Substitutions in a nanobody designed against a Myroides Imm33 protein

The starting design is a 115-residue nanobody (VHH) whose three CDR loops rest on a partly acidic, partly hydrophobic face of an immunity protein Imm33 domain-containing protein from Myroides. All structures and binding effects here are computed, not measured in a laboratory.

Target sequence: MNQNNNNNIPAEKNLVGDIGFCLASGKIMILGEKVDYMYREEPNSDTDSGWRFLSNTEDEEYLDNPENSQIYSVNAVAHNDMAIIPYLKSPVGSELVRVEGTDEFEALD

Starting design: QLQLVESGGGLVQAGGSMRLSCAASRNVPPEFTGWHRQAPGKQRELVAKISIRSTDYADSVKGRFTISRDNTKNTVYLQMNSLKVEDTAVYYCAAVLPFDSETYWGQGTQVTVSS

Structure prediction before any mutation:
Amino acid sequence: MNQNNNNNIPAEKNLVGDIGFCLASGKIMILGEKVDYMYREEPNSDTDSGWRFLSNTEDEEYLDNPENSQIYSVNAVAHNDMAIIPYLKSPVGSELVRVEGTDEFEALD
Amino acid sequence: QLQLVESGGGLVQAGGSMRLSCAASRNVPPEFTGWHRQAPGKQRELVAKISIRSTDYADSVKGRFTISRDNTKNTVYLQMNSLKVEDTAVYYCAAVLPFDSETYWGQGTQVTVSS
Repeated sequence: MNQNNNNNIPAEKNLVGDIGFCLASGKIMILGEKVDYMYREEPNSDTDSGWRFLSNTEDEEYLDNPENSQIYSVNAVAHNDMAIIPYLKSPVGSELVRVEGTDEFEALD
Repeated sequence: QLQLVESGGGLVQAGGSMRLSCAASRNVPPEFTGWHRQAPGKQRELVAKISIRSTDYADSVKGRFTISRDNTKNTVYLQMNSLKVEDTAVYYCAAVLPFDSETYWGQGTQVTVSS
């Protein structure tokens, strides 16, 4: 009905609380692919959650380009793929891979 | 720092089999882990690589070599079957960590295939 609402950008809702920032692949954040692999390493700063997100469609050349490997808020990644949210309190050292065809993640080991 | 240690090399007769292992020093799943080899007088070449959901092989080893991973041991394997004299080389394990623009290499393990 209302064709003009395409110009509305809703206010960003905080889906994740005060968890901070992460590194994410441009495949996820630029191209809109789903998170396939997420892991948490030691934070580099007070604002770094330690989370790192990949779609598992990247090759080495893609990730070697710094434009394709950028800092985002974890909230921004969650807006792209809400399936990550239940897992964000997992401890440093966690490695999770999406169960193919689902919105669930399982430990890689 | 990630350290990679290869093992399993040695002398084998043509037609035989051998399994190489690459143990990583920490629990980080390498997105791009693989085996390379360098024969005397030749350039180092990719043999096989593995990611979380896929594998890829050089044409010269397809059907004979299998790469696999055991995440509980942070170890990647190369099963080499139907070995040929031309498979003789130093085999190197390599890994690229996501968001780290550095490639990590092992020291290499010699594989010698005798006729």

Numbering runs sequentially along each chain, without an antibody scheme. CDR1 reaches from target E95 to the helix bearing E60 and L63, CDR2 meets target D36, Y37 and E100, and CDR3 covers the target strands around L54. Each mutant is compared with the reference, the best design so far, initially the starting design.

1. Binder F32 lies against target E58, D59, E60 and L63, and binder F99 against target L23, A24, R52, L54 and S69. Is there any binding benefit from F32->R + F99->D? Result: None; the pair is a predicted liability. No reliable pose emerges. Although each new charge has an opposite charge nearby, that probably cannot repay the loss of aromatic packing.

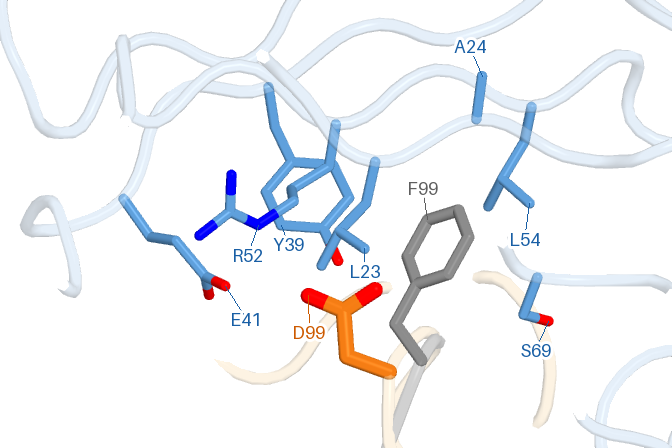
F99->D overlaid on the reference pose, with the old side chain gray, the new one orange and target residues, including L23, R52 and L54, blue. In every panel, a dashed line is a polar contact in that particular model; the description keeps to bonds found in a majority of the models.

2. Binder P29 touches target Y37 and E95. Binder R53 forms salt bridges with target D36 and E100 and a hydrogen bond to the R98 backbone. Would P29->G + R53->K change binding? Result: Yes, it is predicted to weaken. The mutant's placement is uncertain. Glycine may loosen CDR1, and lysine may be unable to span arginine's partners.

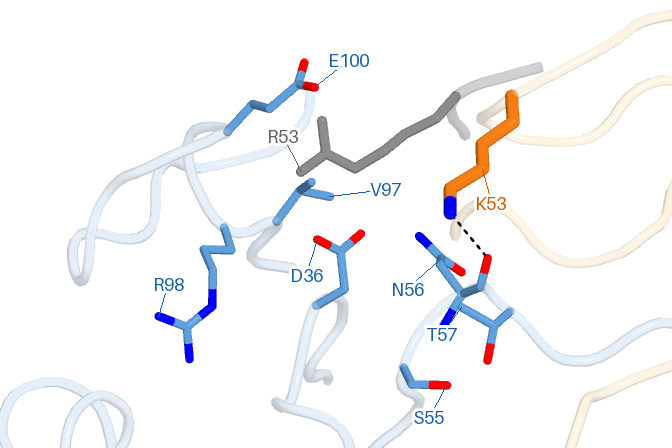
R53->K near target D36, R98 and E100.

3. Binder P29 rests on target Y37 and E95, and binder F32 on target E58, D59, E60 and L63. Which label fits P29->Y + F32->I: beneficial, detrimental or neutral? Result: Detrimental, by prediction. The new contacts cannot be trusted, but tyrosine may crowd the proline's site, while branched isoleucine lacks phenylalanine's flat face.

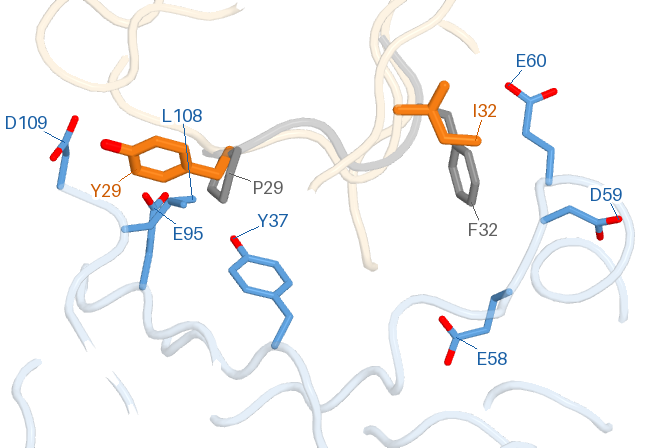
P29->Y + F32->I overlaid on the reference pose, near target Y37, E60 and E95.

4. Binder R53 bridges target D36 and E100, while binder F99 covers the patch around target L23 and L54. Is R53->K + F99->L a help, a hindrance or neither? Result: A predicted hindrance, with no dependable pose. Charge and hydrophobicity are conserved, which suggests that shape matters at one or both sites.

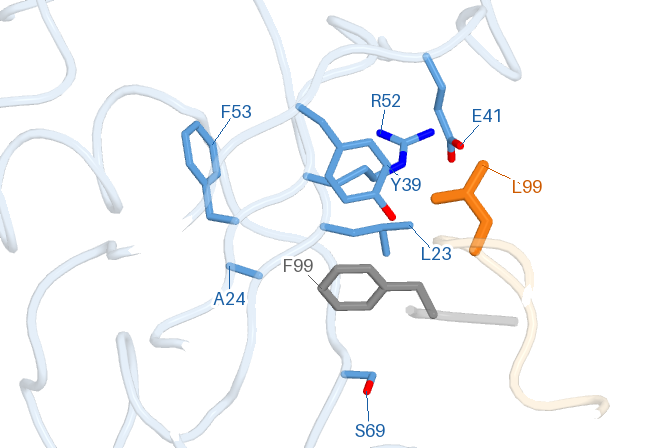
F99->L overlaid on the reference pose, near target L23, A24 and R52.

5. Binder P98 contacts target Y39 and L54, and binder S101 grazes target D64. Would one expect P98->L + S101->R to bind less well than the reference? Result: Yes, weaker binding is expected. The complex is poorly defined. Both side chains grow, so crowding may outweigh any attraction between arginine and target D64.

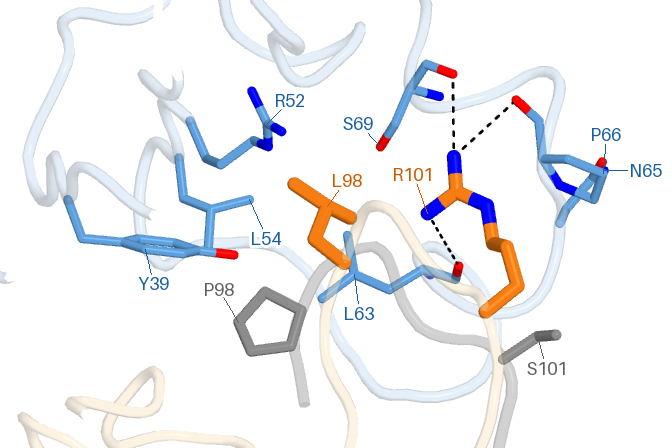
P98->L + S101->R near target Y39, L54 and P66.

6. Binder I52 leans on target Y37, and binder P98 on target Y39 and L54. What is the verdict on I52->L + P98->I? Result: Detrimental in the prediction, which yields no convincing pose. Both sites stay hydrophobic, so altered branching at 52, or added bulk and freedom at 98, may spoil the fit.

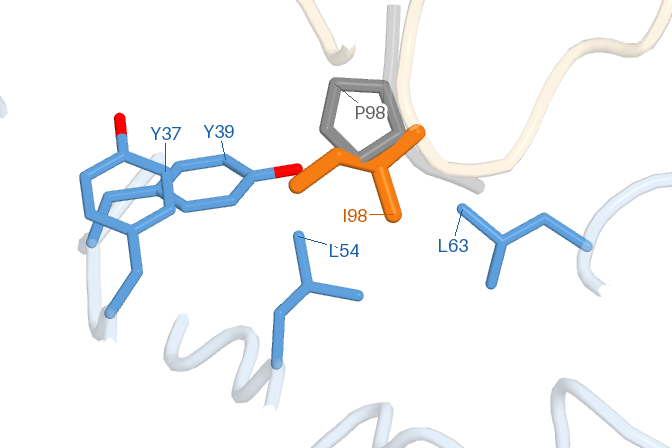
P98->I overlaid on the reference pose, near target Y39 and L54.

7. Binder V28 skims target E95, binder F32 lies along target E58 to E60 and L63, and binder I52 meets target Y37. Does V28->Y + F32->R + I52->N bring any binding benefit? Result: No, it is a computed liability. With the pose unsettled, contacts offer no explanation, though making hydrophobic positions 32 and 52 polar plausibly costs packing.

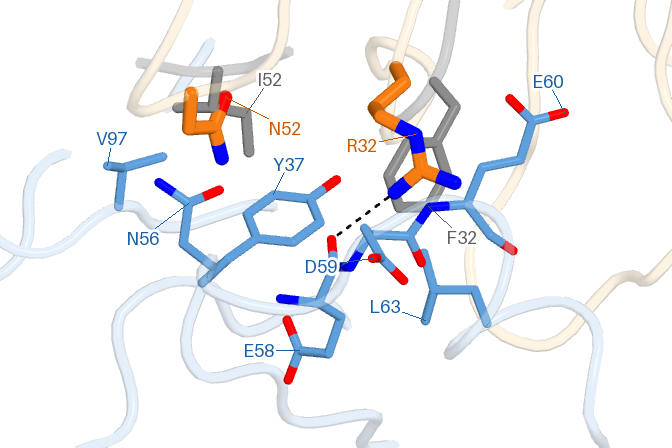
F32->R + I52->N near target Y37, E60 and L63.

8. Binder I52 touches target Y37, while binder R53 pairs with target D36 and E100. Would I52->Y + R53->N bind any differently from the reference? Result: Yes, more weakly, as modelled. No firm placement is found. Asparagine is short and cannot form salt bridges, and tyrosine may be too large beside target Y37.

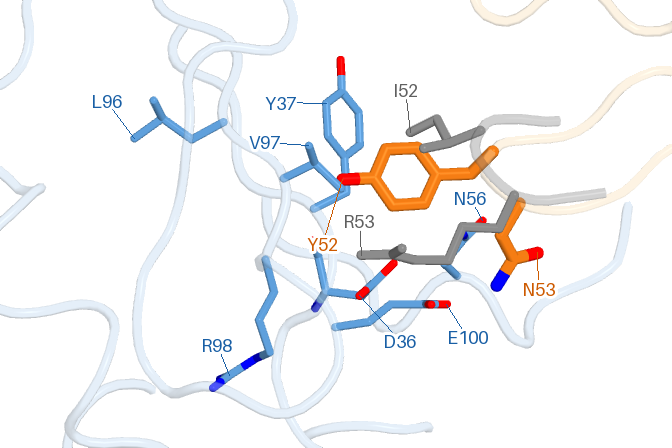
I52->Y + R53->N overlaid on the reference pose, near target D36, Y37 and E100.

9. Binder F32 contacts target L63 and the acidic run E58 to E60, and binder I52 contacts target Y37. Is F32->K + I52->S beneficial, detrimental or neutral? Result: Predicted to be detrimental. The geometry is uncertain, but serine offers little surface to target Y37, and lysine's charge may be a poor exchange for a ring.

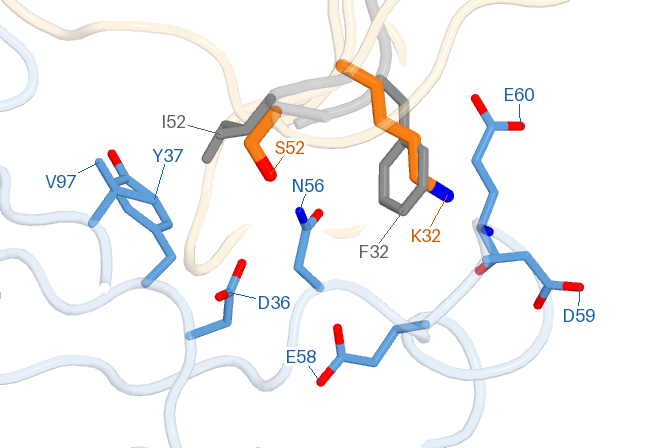
F32->K + I52->S overlaid on the reference pose, near target Y37, E58 and E60.

10. Binder F32 and V96 both press on target E60, with the ring also reaching target E58, D59 and L63. Does F32->M + V96->I help, hinder or do neither? Result: It hinders predicted binding. The mutant cannot be placed reliably. Flexible methionine may pack less neatly than a ring, or isoleucine's extra carbon may crowd the helix.

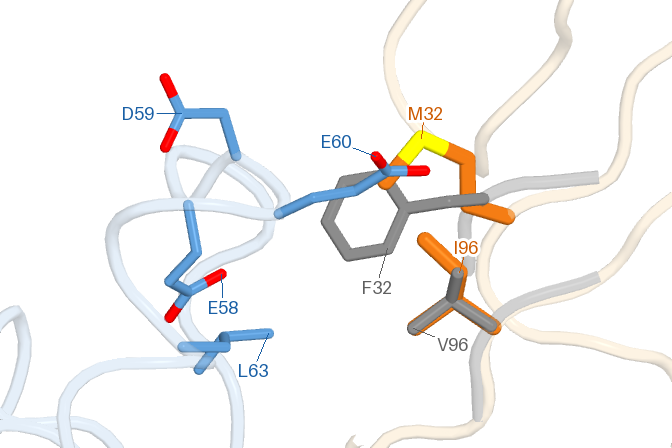
F32->M + V96->I overlaid on the reference pose, near target E60 and L63.

11. Binder P29 sits on target Y37 and E95, while binder E31 only brushes target N56. Would one anticipate weaker binding from P29->R + E31->Y? Result: No, far better binding is predicted, and this mutant becomes the reference. R29 forms salt bridges with target E95 and D109 and lies against L108. Y31 packs against target Y37, L54 and L63 and hydrogen-bonds to N56 and E58. Gaining a positive charge and shedding a negative one probably both suit this acidic surface, though their shares cannot be separated.

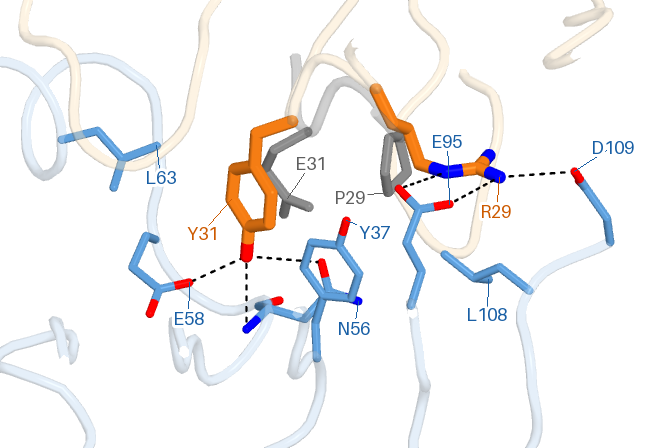
P29->R + E31->Y near target Y37, N56, E95 and D109.

12. Binder R29 now pairs with target E95 and D109, and binder Y31 engages target Y37, L54, N56, E58 and L63. What is the verdict on R29->N + Y31->W? Result: Detrimental, as computed. N29 hydrogen-bonds to target E95, but the salt bridges disappear. W31 rests on target E58, D59 and L63 without tyrosine's hydrogen bonds. Lost charge pairing or excess bulk at 31 could be responsible.

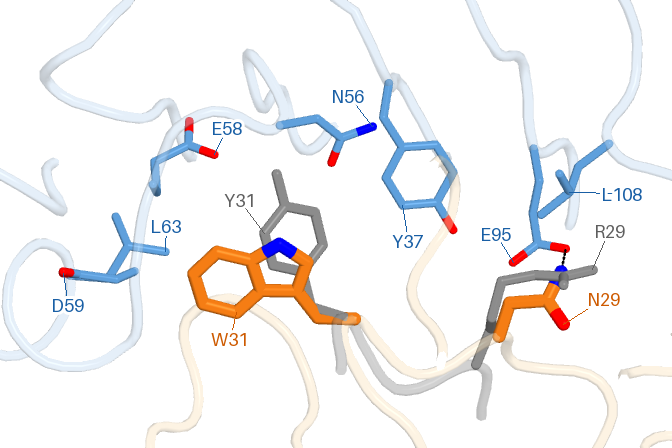
R29->N + Y31->W near target E58, L63 and E95.

13. Binder Y31 contacts target Y37, L54 and L63 and hydrogen-bonds to N56 and E58, while binder S101 touches target D64. Is there any benefit from Y31->G + S101->A? Result: Yes, a predicted benefit, making this the reference. G31 scarcely reaches target L63, and A101 meets target P66. Binder P30 gains packing on target Y37 and Y39, and binder N27 hydrogen-bonds to target E95, although binder P98 leaves target Y39. Glycine may let CDR1 settle so that its neighbours compensate for the missing ring.

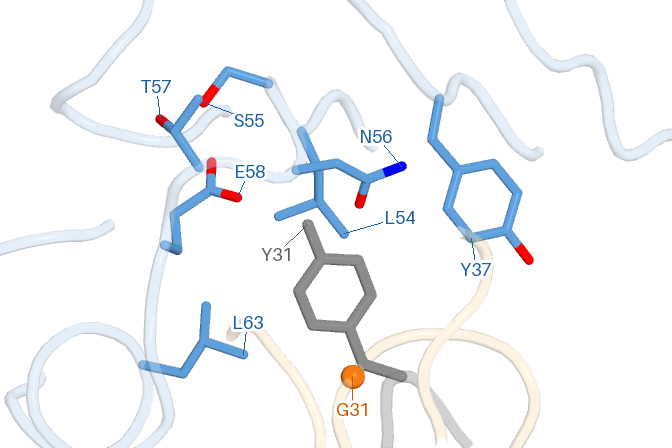
Y31->G near target Y37, N56 and L63.

14. Binder R29 holds a salt bridge to target E95, touches L108 and hydrogen-bonds to the D109 backbone. Binder V96 contacts target E60 and L63. Would R29->G + V96->K alter binding? Result: Yes, it is predicted to be far weaker. G29 hardly reaches target E95. K96 gains a salt bridge with target D64, but the backbones of binder E102 and T103 lose their hydrogen bonds to that residue. The new pairing apparently cannot offset these losses and the missing arginine.

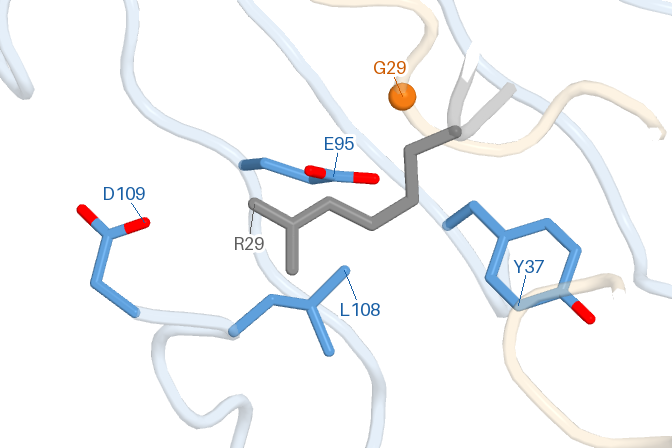
R29->G near target E95, L108 and D109.

15. Binder R29 engages target E95, L108 and D109, binder F32 covers target E58 to E60 and L63, and binder A101 touches target P66. Which label suits R29->A + F32->L + A101->S: beneficial, detrimental or neutral? Result: Strongly detrimental, by prediction. A29 makes only glancing contacts, L32 no longer reaches target E58, and S101 meets target D64 and P66. The lost salt bridge and the lost ring are both plausible causes.

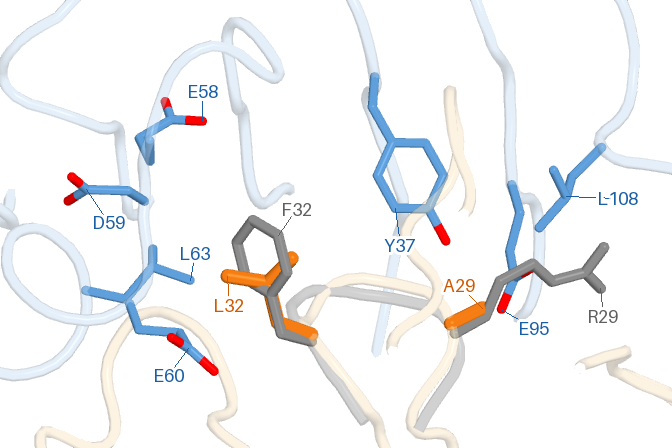
R29->A + F32->L near target E58, E60 and E95.

16. Binder F32 lies on target E58 to E60 and L63, binder P98 on target L54 and L63, and binder A101 on target P66. Is F32->Y + P98->A + A101->S a help, a hindrance or neither? Result: A predicted help, and the mutant becomes the reference. Y32 keeps the packing on target D59, E60 and L63 and hydrogen-bonds to the E58 backbone. A98 still touches target L54, while binder F99 gains target Y39 and binder I52 gains target V97. Tyrosine may help by adding a hydroxyl to the ring, and alanine by letting CDR3 adjust.

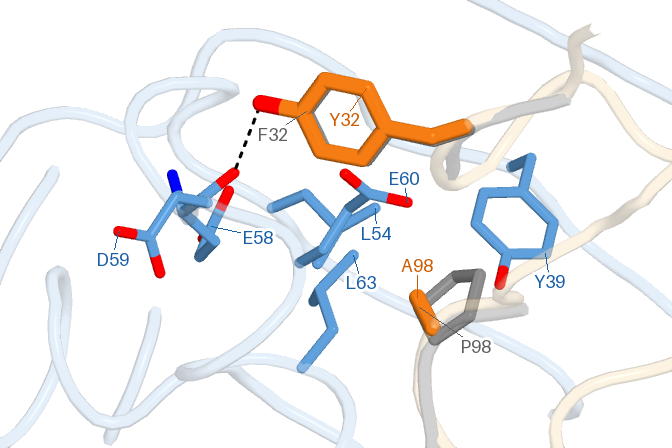
F32->Y + P98->A near target Y39, L54 and E58.

Mutant 16 is the best design overall, with a confidently modelled interface and far better predicted binding than the start. It carries P29->R + E31->G + F32->Y + P98->A, with position 101 back at serine.

Final design: QLQLVESGGGLVQAGGSMRLSCAASRNVRPGYTGWHRQAPGKQRELVAKISIRSTDYADSVKGRFTISRDNTKNTVYLQMNSLKVEDTAVYYCAAVLAFDSETYWGQGTQVTVSS

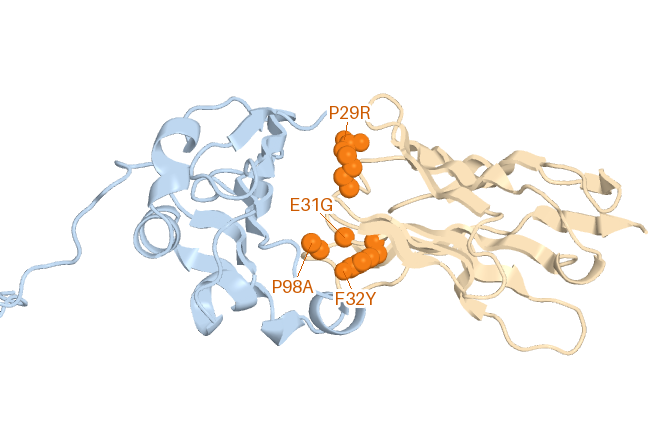
The final complex, with the target pale blue, the binder pale orange and side chains that differ from the start as orange spheres.

Every mutant combines substitutions, so preferences at single positions are inferences. The predictions favor arginine at binder 29, facing target E95 and L108, and at binder 53, between target D36 and E100. Binder K49 adds a salt bridge to target E60. They also favor aromatic rings: tyrosine or phenylalanine at 32 along target E58 to L63, and phenylalanine at 99 over the strands around target L23 and L54. Binder P30, I52 and V96 supply compact hydrophobic packing, and framework N71 rests on target L108 and D109. Small residues suit 31 and 98, although tyrosine also fits at 31, and 101 accepts serine or alanine.

The predictions disfavor shortening either arginine, removing either ring, replacing I52, or enlarging 96 or 98. They also argue against adding positive charge simply because the target is acidic, since every mutant placing it at binder 32, 96 or 101 fares worse.